A proline in a loop, with an aspartate right beside it, marks this site on the GreA/GreB C-terminal domain-containing transcription elongation factor from Bacillaceae. The binder is an antibody Fv. Every structure and binding outcome here comes from computational prediction, and none is measured.

Target sequence: MSHKSYFAEQLQLIDTNFQELKSLYLSSTPLKERDQNFLSSYINELKSYLDIEVSGPIPKVFIGTKVTVMFDGDDDTEDYYICLPKQSDPDAGCISFLSPVGRQLLLRKVDDNVLLNTPAGSLPVTIKSITFAENLILQR

Starting Fv: VH: EVQLQQSGPELVKPGASVKISCKASGYTKKIYIMNWVKQSHGKSLEWIGNILTPNGTVSYNQKFKGKATLTVDKSSTTAYMELRSLTSEDSAVYYCTRADFFFGFFRYWGQGTTLTVSS VL: DIVMTQSHKFMSTSVGDRVSITCKASQDVAEGIAWYQQKPGQSPKLLIYSAFVNYTGVPDRFTGSGSGTDFTFTISSVQAEDLAVYYCQQTFSLPLTFGGGTKLEIK

Predicted starting complex, target first:
């Protein structure tokens, strides 16, 4: 399955389930953090990616991507998978795109420096790679 | 399998200090948050604080600031909590617990360390 | 500090019954709620996170619901092994805080 076929299907699912996803966004996001353009910005970025005729690397963090992050002060990396809320799995590193950290990673680019805010405080990370997360499709 | 093994029970006198250890095994992630939780007899759970790897940032519940000191020895995968100036109100079971980096929920729990401060 | 309130300290039930435990937050915590089970003599065990998501290996009879300030944990058909104290916890902001616990007793 091509990356673009997956994301084209995702776009259709988001359009079909827009009101459900909007409701989940509102319930998961405190009032002060809400962005009225959150879902529309994601849809527009996904459409822009799908309009690119030449195959290339995935340009931004989308739902269904594996994101490799590097920690400040250490050259070690960790892989995380950005997923739908129901696919969340902390043991597999599957982070809902609606979670606090998932929202901070969404639409980021390779080499972005991101200050991730968590209950433990803030952790600076660098996005090192964004690849297609084949394992998120193989649900049983 | 992730396991958190805490040091054994402590019986101490008021005014003393104690250092409780929590050794992790089976955990391969390099980003984690070690939390400490107090459970007094007949009472609920109280969050004491946490320490974030890799940068060592510590956050304390204001109630325990000055009472607890959290540290990590990365070479031995062991977290420590020192409690100082002990009183009978410090008598409790103390847990270490680990969360995934991005979540505040507590997935893995140590077996608990019972601290008794007797006057 | 966000105060988490479980209005019932004790609940009596029978095997096979449906039971619901409530938890109220003193301010909006969105979906930042976890539920723990603590059996006698044991450490707490995570059951539910993000208000409604079952942790790996947690049976489907356990469910969570709610957002904002009002949360519910439900056991659809109580089993004998469900005798425990159940705690809610907000994971929204520091200091992380727990409810007072609800002890489920089997009559």
């Amino acid at each position: 399955m091509s990356h673009k076929s997956y994301f084209a299907e995702q776009l259709q699912l988001i359009d079909t389930n827009f009101q459900e996803l909007k409701s989940l966004y509102l319930s998961s996001t405190p009032l002060k953090e809400r962005d009225q353009n959150f879902l529309s910005s994601y849809i527009n970025e996904l459409k822009s990616y799908l309009d690119i005729e030449v195959s290339g690397p995935i340009p931004k963090v989308f739902i269904g991507t594996k994101v490799t992050v590097m920690f400040d002060g250490d050259d070690d990396t960790e892989d995380y998978y950005i997923c739908l809320p129901k696919q969340s799995d902390p043991d597999a590193g599957c982070i809902s795109f609606l979670s606090p950290v998932g929202r901070q990673l969404l639409l980021r680019k390779v080499d972005d420096n991101v200050l991730l805010n968590t209950p433990a405080g803030s952790l600076p990370v660098t996005i090192k790679s964004i690849t297609f997360a084949e394992n998120l499709i193989l649900q049983r | 399998e992730v396991q958190l093994q805490q040091s054994g029970p402590e019986l101490v006198k008021p005014g003393a200090s104690v250092k409780i250890s929590c050794k992790a095994s089976g955990y391969t992630k390099k980003i984690y948050i070690m939390n400490w939780v107090k459970q007094s007899h007949g009472k609920s759970l109280e969050w004491i604080g946490n320490i974030l790897t890799p940068n060592g940032t510590v956050s304390y519940n204001q109630k325990f600031k000055g009472k607890a000191t959290l540290t990590v020895d990365k070479s031995s995968t062991t977290a420590y909590m020192e409690l100082r100036s002990l009183t009978s109100e410090d008598s409790a079971v103390y847990y270490c617990t680990r969360a995934d980096f991005f979540f505040g929920f507590f997935r893995y729990w140590g077996q608990g360390t019972t601290l008794t401060v007797s006057s | 500090d966000i105060v988490m309130t479980q209005s019932h300290k004790f609940m009596s039930t029978s095997v096979g019954d449906r039971v619901s435990i409530t938890c109220k937050a003193s301010q909006d915590v969105a979906e930042g709620i976890a539920w723990y089970q603590q059996k006698p003599g044991q450490s707490p065990k995570l059951l539910i996170y993000s208000a409604f998501v079952n942790y790996t290996g947690v049976p489907d009879r356990f469910t969570g619901s709610g957002s904002g300030t009002d949360f519910t944990f439900t056991i659809s058909s109580v089993q004998a092994e469900d005798l425990a104290v159940y705690y809610c916890q907000q994971t929204f902001s520091l200091p992380l805080t727990f409810g007072g616990g609800t002890k489920l007793e089997i009559k």

H: and L: mark the heavy and light chains, numbered sequentially rather than by an antibody scheme, and unprefixed residues are the target's. The starting design, our first baseline, touches the Pro90–Asp91 loop, a hydrophobic patch around Phe71 and Leu123, the acidic Asp76 and Glu78, and a helix at Ser27.

The first variant has aspartate in place of L:Glu31, phenylalanine in place of L:Tyr55 and asparagine in place of L:Leu94. The originals, respectively, hydrogen bond to Ser27, hydrogen bond to Asp91 and rest on Pro119. Predicted binding is essentially unchanged, so the baseline stays. L:Phe55 only grazes Asp91, but L:Asp31 and L:Asn94 hydrogen bond to the backbones of Ser27 and Pro119, which may compensate.

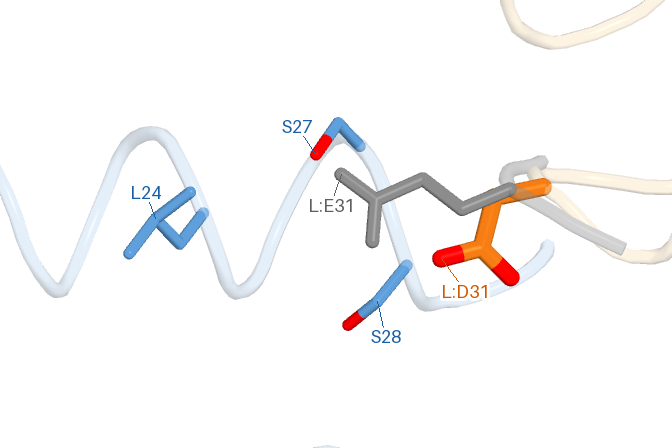
Aspartate in place of L:Glu31 near Leu24, Ser27 and Ser28, with the old side chain gray, the new one orange and target residues blue. Only one of the repeated predictions is pictured each time, with dashes for its possible hydrogen bonds; the text follows the consensus of the predictions, so the two can differ.

Next come glutamate in place of H:Asn55, tyrosine in place of H:Phe102 and methionine in place of H:Phe105. The asparagine brushes Ser122 and Leu123, H:Phe102 in CDR-H3 sits among Tyr80, Ile95, Val101 and Leu116, and H:Phe105 lies on Pro90. The combination is predicted to be very damaging. No reliable pose emerges, so the cause is unclear, though burying a hydroxyl among greasy side chains could be costly.

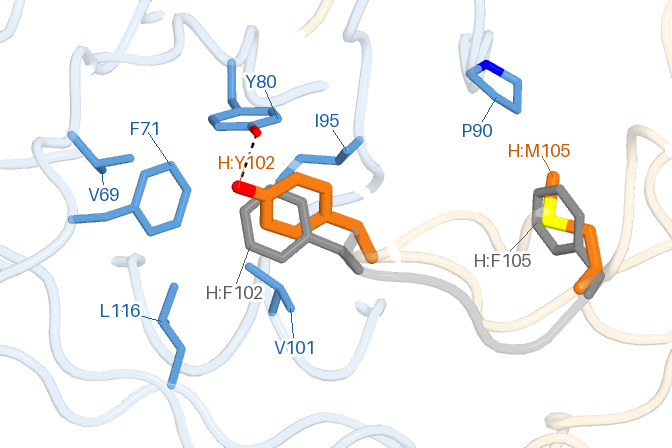
Tyrosine in place of H:Phe102 and methionine in place of H:Phe105, with Tyr80, Pro90, Ile95 and Val101.

Another variant pairs methionine in place of H:Ile31, which contacts Phe71, Glu78 and Leu123 from CDR-H1, with proline in place of H:Leu52, which contacts Leu123 from CDR-H2. Predicted binding is reduced. H:Met31 keeps Phe71 and makes a backbone hydrogen bond to Glu78. H:Pro52 still reaches Leu123, but position 31 and H:Pro54 lose it, suggesting poorer coverage of that leucine.

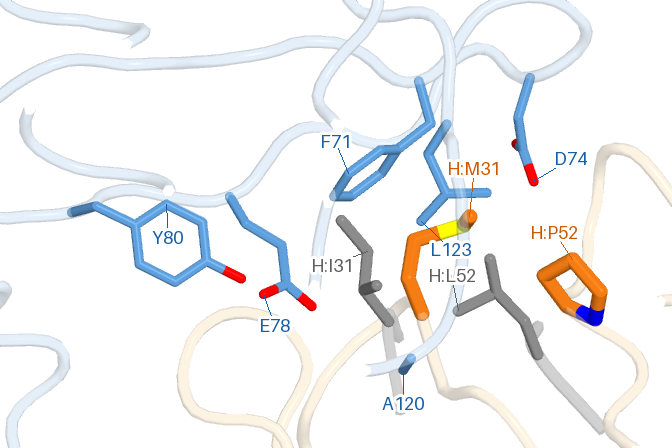
Methionine in place of H:Ile31 and proline in place of H:Leu52, near Phe71, Glu78 and Leu123.

Now take tyrosine in place of H:Ile31, aspartate in place of H:Asn50 and serine in place of L:Tyr55. The isoleucine sits on the hydrophobic patch, the asparagine skims Ala120, and the old tyrosine bonds to Asp91. Together they are predicted to weaken binding severely. The model finds no trustworthy pose, so crowding at H:31, the added charge and the lost ring all remain suspects.

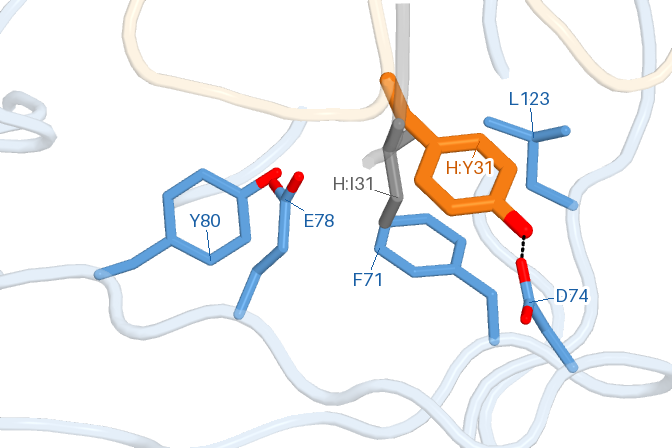
Tyrosine in place of H:Ile31, with Phe71, Glu78, Tyr80 and Leu123.

The next set is serine in place of H:Thr57, which has no stable contact, asparagine in place of L:Glu31, which lies on Ser27 and Ser28, and aspartate in place of L:Leu94, which lies on Pro119. This is expected to reduce affinity. H:Ser57 stays clear of the target, both new light-chain residues barely reach their partners, and H:Pro54 loses Leu123. Unlike in the first variant, no new hydrogen bonds appear, which may explain the difference.

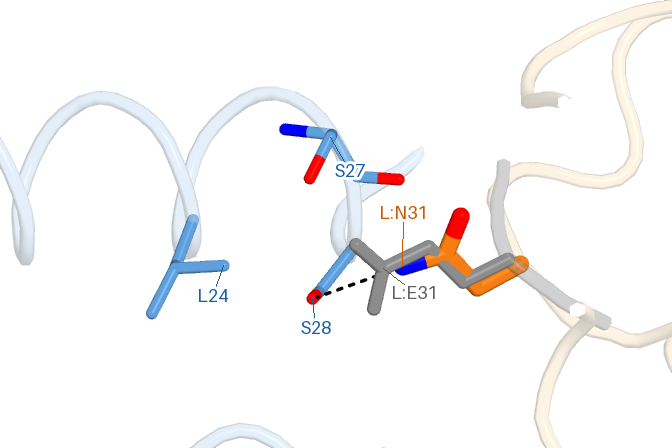
Asparagine in place of L:Glu31, beside Leu24, Ser27 and Ser28.

Lysine in place of H:Pro54 alters a CDR-H2 residue that rests on Phe71 and Leu123. The replacement is predicted to be harmful. The lysine keeps only Phe71 and forms no salt bridge with the nearby aspartates, while H:Phe101 loses Leu116. A compact, rigid ring probably suits this spot better than a flexible charged chain.

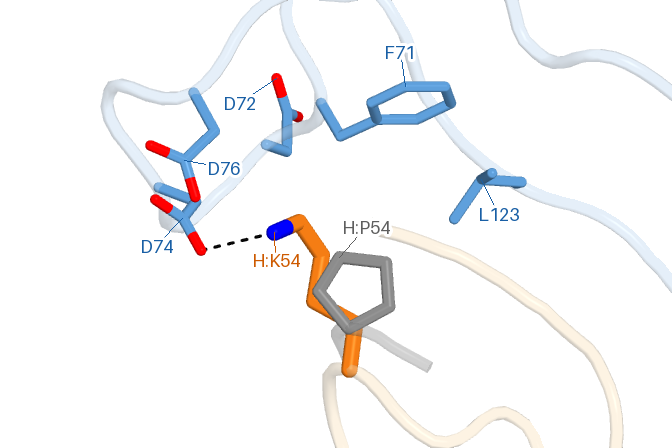
Lysine in place of H:Pro54, with Phe71, Asp74, Asp76 and Leu123.

With valine in place of H:Asp100, the change falls on a CDR-H3 residue that hardly meets Pro90. Predicted binding is reduced. The valine does settle on Pro90, but H:Phe101 trades Leu116 and Thr118 for Tyr80, H:Phe102 picks up Thr118, and H:Pro54 loses Leu123. The aspartate may help shape the loop, so a local gain can disturb its neighbors.

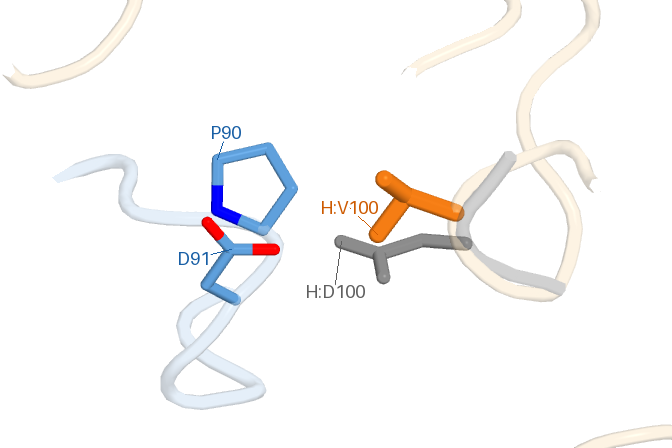
Valine in place of H:Asp100, next to Pro90 and Asp91.

The following variant combines isoleucine in place of H:Phe102, from the pocket by Ile95, with arginine in place of L:Glu31, the CDR-L1 partner of Ser27. Predicted binding is improved, and this becomes the baseline. H:Ile102 keeps Tyr80, Ile95 and Val101 but not Leu116. L:Arg31 retains a hydrogen bond to Ser27 and extends to Leu24, which L:Phe52 now touches too. Longer reach along the helix is a plausible reason, although neither replacement is tested alone.

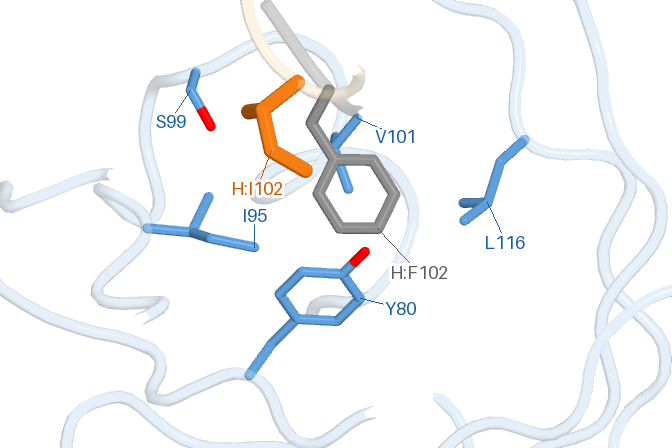
Isoleucine in place of H:Phe102, among Tyr80, Ile95, Val101 and Leu116.

On that baseline come tyrosine in place of H:Phe101, which contacts Leu116, Thr118 and Leu123, and phenylalanine in place of H:Ile102, which contacts Tyr80, Ile95 and Val101. The pair is predicted to weaken binding. H:Tyr101 lies on Phe71 and Leu123, H:Phe102 misses Val101, and L:Arg31 loses Leu24. A few contacts appear elsewhere, but the two rings seem to fit this arrangement less well.

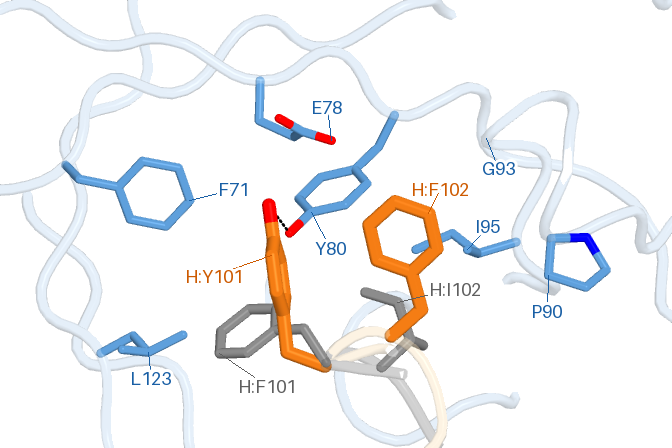
Tyrosine in place of H:Phe101 and phenylalanine in place of H:Ile102, with Phe71, Tyr80, Ile95 and Leu123.

The same two replacements are then joined by glutamine in place of H:Arg107, a CDR-H3 residue that forms a salt bridge with Asp91. This trio is predicted to be advantageous and becomes the baseline. H:Gln107 hydrogen bonds to Asp91 and the Pro90 backbone. The rings rearrange: H:Tyr101 moves onto Glu78, Tyr80, Pro90, Ala92 and Gly93, while H:Phe102 takes Phe71, Thr118 and Leu123. Only the glutamine separates this variant from the previous one, so it makes the difference in this background, perhaps by letting the loop sit differently.

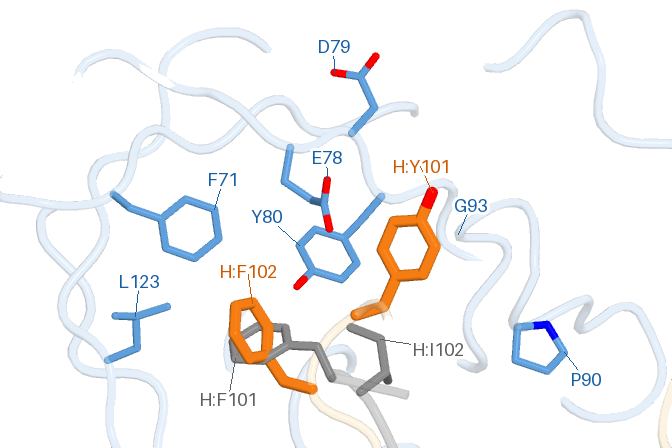
Tyrosine in place of H:Phe101 and phenylalanine in place of H:Ile102, near Phe71, Tyr80, Pro90 and Leu123, with the old binder laid onto the new pose.

Phenylalanine in place of H:Tyr101 removes just the hydroxyl from the ring lying between Glu78 and the Pro90 loop. Affinity is expected to be reduced. The ring returns to Thr118 and Leu123, and H:Phe102 loses Phe71 and Thr118. The hydroxyl therefore seems to favor the more polar berth, provided H:Gln107 is present.

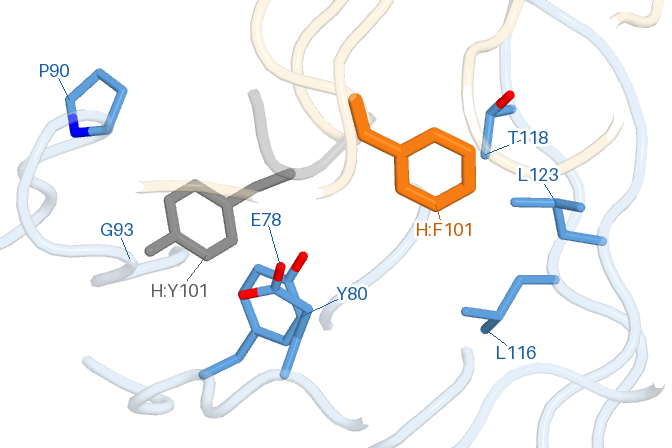
Phenylalanine in place of H:Tyr101, with Glu78, Tyr80, Thr118 and Leu123.

Histidine in place of H:Gly104 adds a side chain where CDR-H3 passes lightly by Pro119. This is predicted to be damaging. The histidine rests against Pro119 and H:Phe102 gains Val101, while H:Ile31 loses Asp76. The contacts do not explain the result, but the loop may need glycine's backbone freedom.

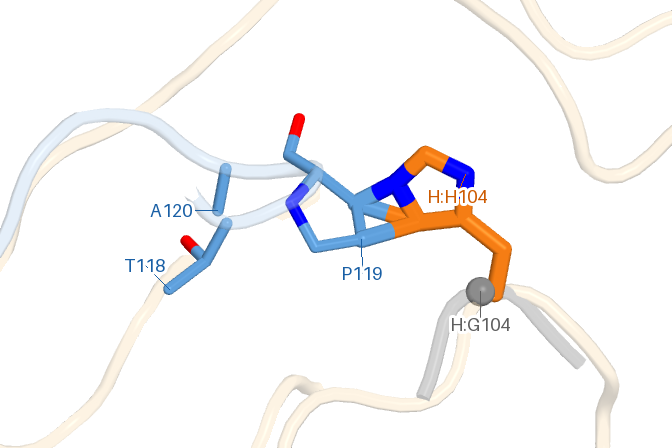
Histidine in place of H:Gly104, beside Thr118, Pro119 and Ala120.

Then comes serine in place of H:Phe102, which covers Phe71, Thr118 and Leu123, along with phenylalanine in place of L:Tyr55, which lies on Pro90 and bonds to Asp91. Predicted binding is greatly reduced. H:Ser102 shifts to Ile95 and Val101, L:Phe55 has no lasting contact, and H:Tyr101 loses Glu78, Ala92 and Gly93. Stripping a large hydrophobe from the patch is the likelier cause, since L:Phe55 appeared in a harmless variant earlier, though on a different baseline.

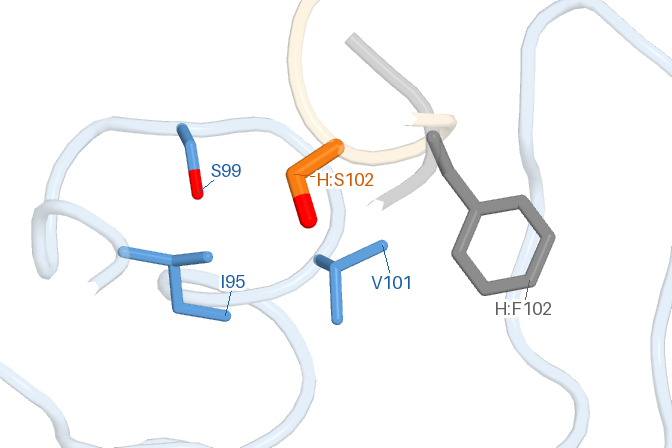
Serine in place of H:Phe102, near Ile95, Ser99 and Val101, with the old binder laid onto the new pose.

Glutamate in place of L:Gly32 changes a CDR-L1 position with no consistent target contact. It is expected to enhance affinity and is carried forward. L:Glu32 reaches Pro100 and H:Tyr101 gains a backbone hydrogen bond to Tyr80, although L:Leu94 leaves Pro119. No salt bridge to the target appears, so the benefit may come from filling a gap.

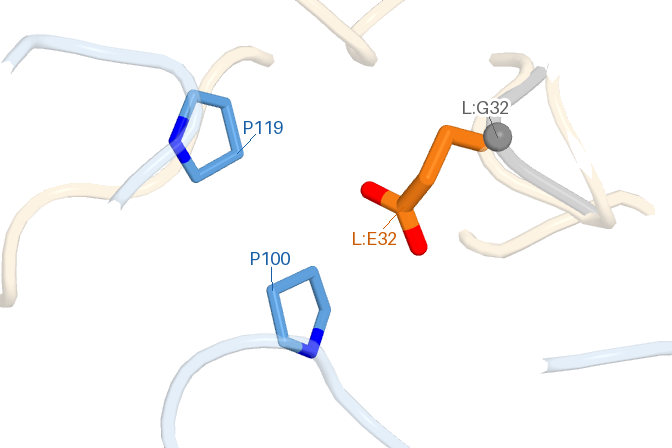
Glutamate in place of L:Gly32, with Pro100 and Pro119.

Glutamate in place of L:Ser93 changes a CDR-L3 residue that also stays off the target. It is predicted to be tolerated, with no clear gain, and the baseline stands. The glutamate finds no partner either, which probably explains the indifference. L:Leu94 gains Ala120, while L:Tyr49 and L:Phe52 lose packing against Ser88 and Pro85.

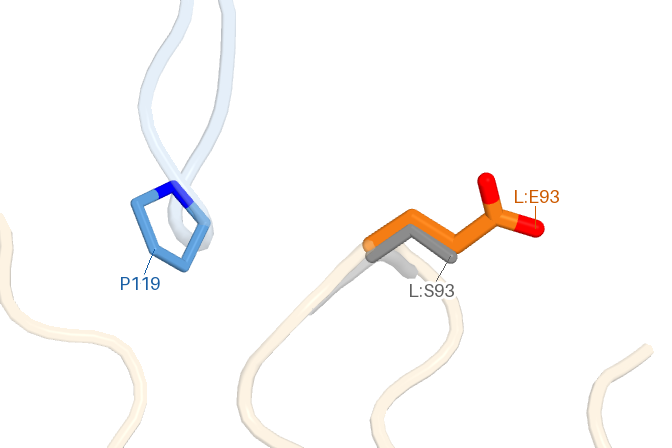
Glutamate in place of L:Ser93, near Pro119.

The best design overall differs from the start at H:Tyr101, H:Gln107, L:Arg31 and L:Glu32. Its predicted binding is greatly improved, and its interface is modelled with confidence.

Final Fv: VH: EVQLQQSGPELVKPGASVKISCKASGYTKKIYIMNWVKQSHGKSLEWIGNILTPNGTVSYNQKFKGKATLTVDKSSTTAYMELRSLTSEDSAVYYCTRADYFFGFFQYWGQGTTLTVSS VL: DIVMTQSHKFMSTSVGDRVSITCKASQDVAREIAWYQQKPGQSPKLLIYSAFVNYTGVPDRFTGSGSGTDFTFTISSVQAEDLAVYYCQQTFSLPLTFGGGTKLEIK

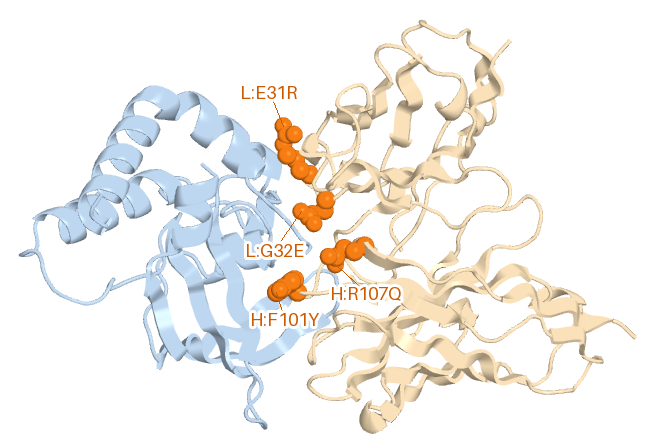
The final complex, with the target pale blue, the binder pale orange and side chains that differ from the start as orange spheres.

For this target, the predictions favor a large hydrophobe at H:102 over Phe71, Thr118 and Leu123, flanked by H:Ile31 and H:Leu52. They favor tyrosine at H:101 against Tyr80, paired with glutamine at H:107. Pro90 is covered by the rings of H:Phe103, H:Phe105, L:Tyr49 and L:Tyr55, while Asp91 takes hydrogen bonds from H:Gln107, H:Tyr108 and L:Tyr55. H:Lys29 and H:Lys30, never varied, meet the charges of Glu78 and Asp76. In the light chain, the favored design has long side chains at L:31 and L:32, reaching Leu24 and Pro100.

The predictions argue against polar residues at H:102, though these appear only in combinations, and against lysine at H:54, valine at H:100 and histidine at H:104. The last two each add a contact yet lower predicted binding, so judge a replacement by how the whole of CDR-H3 sits.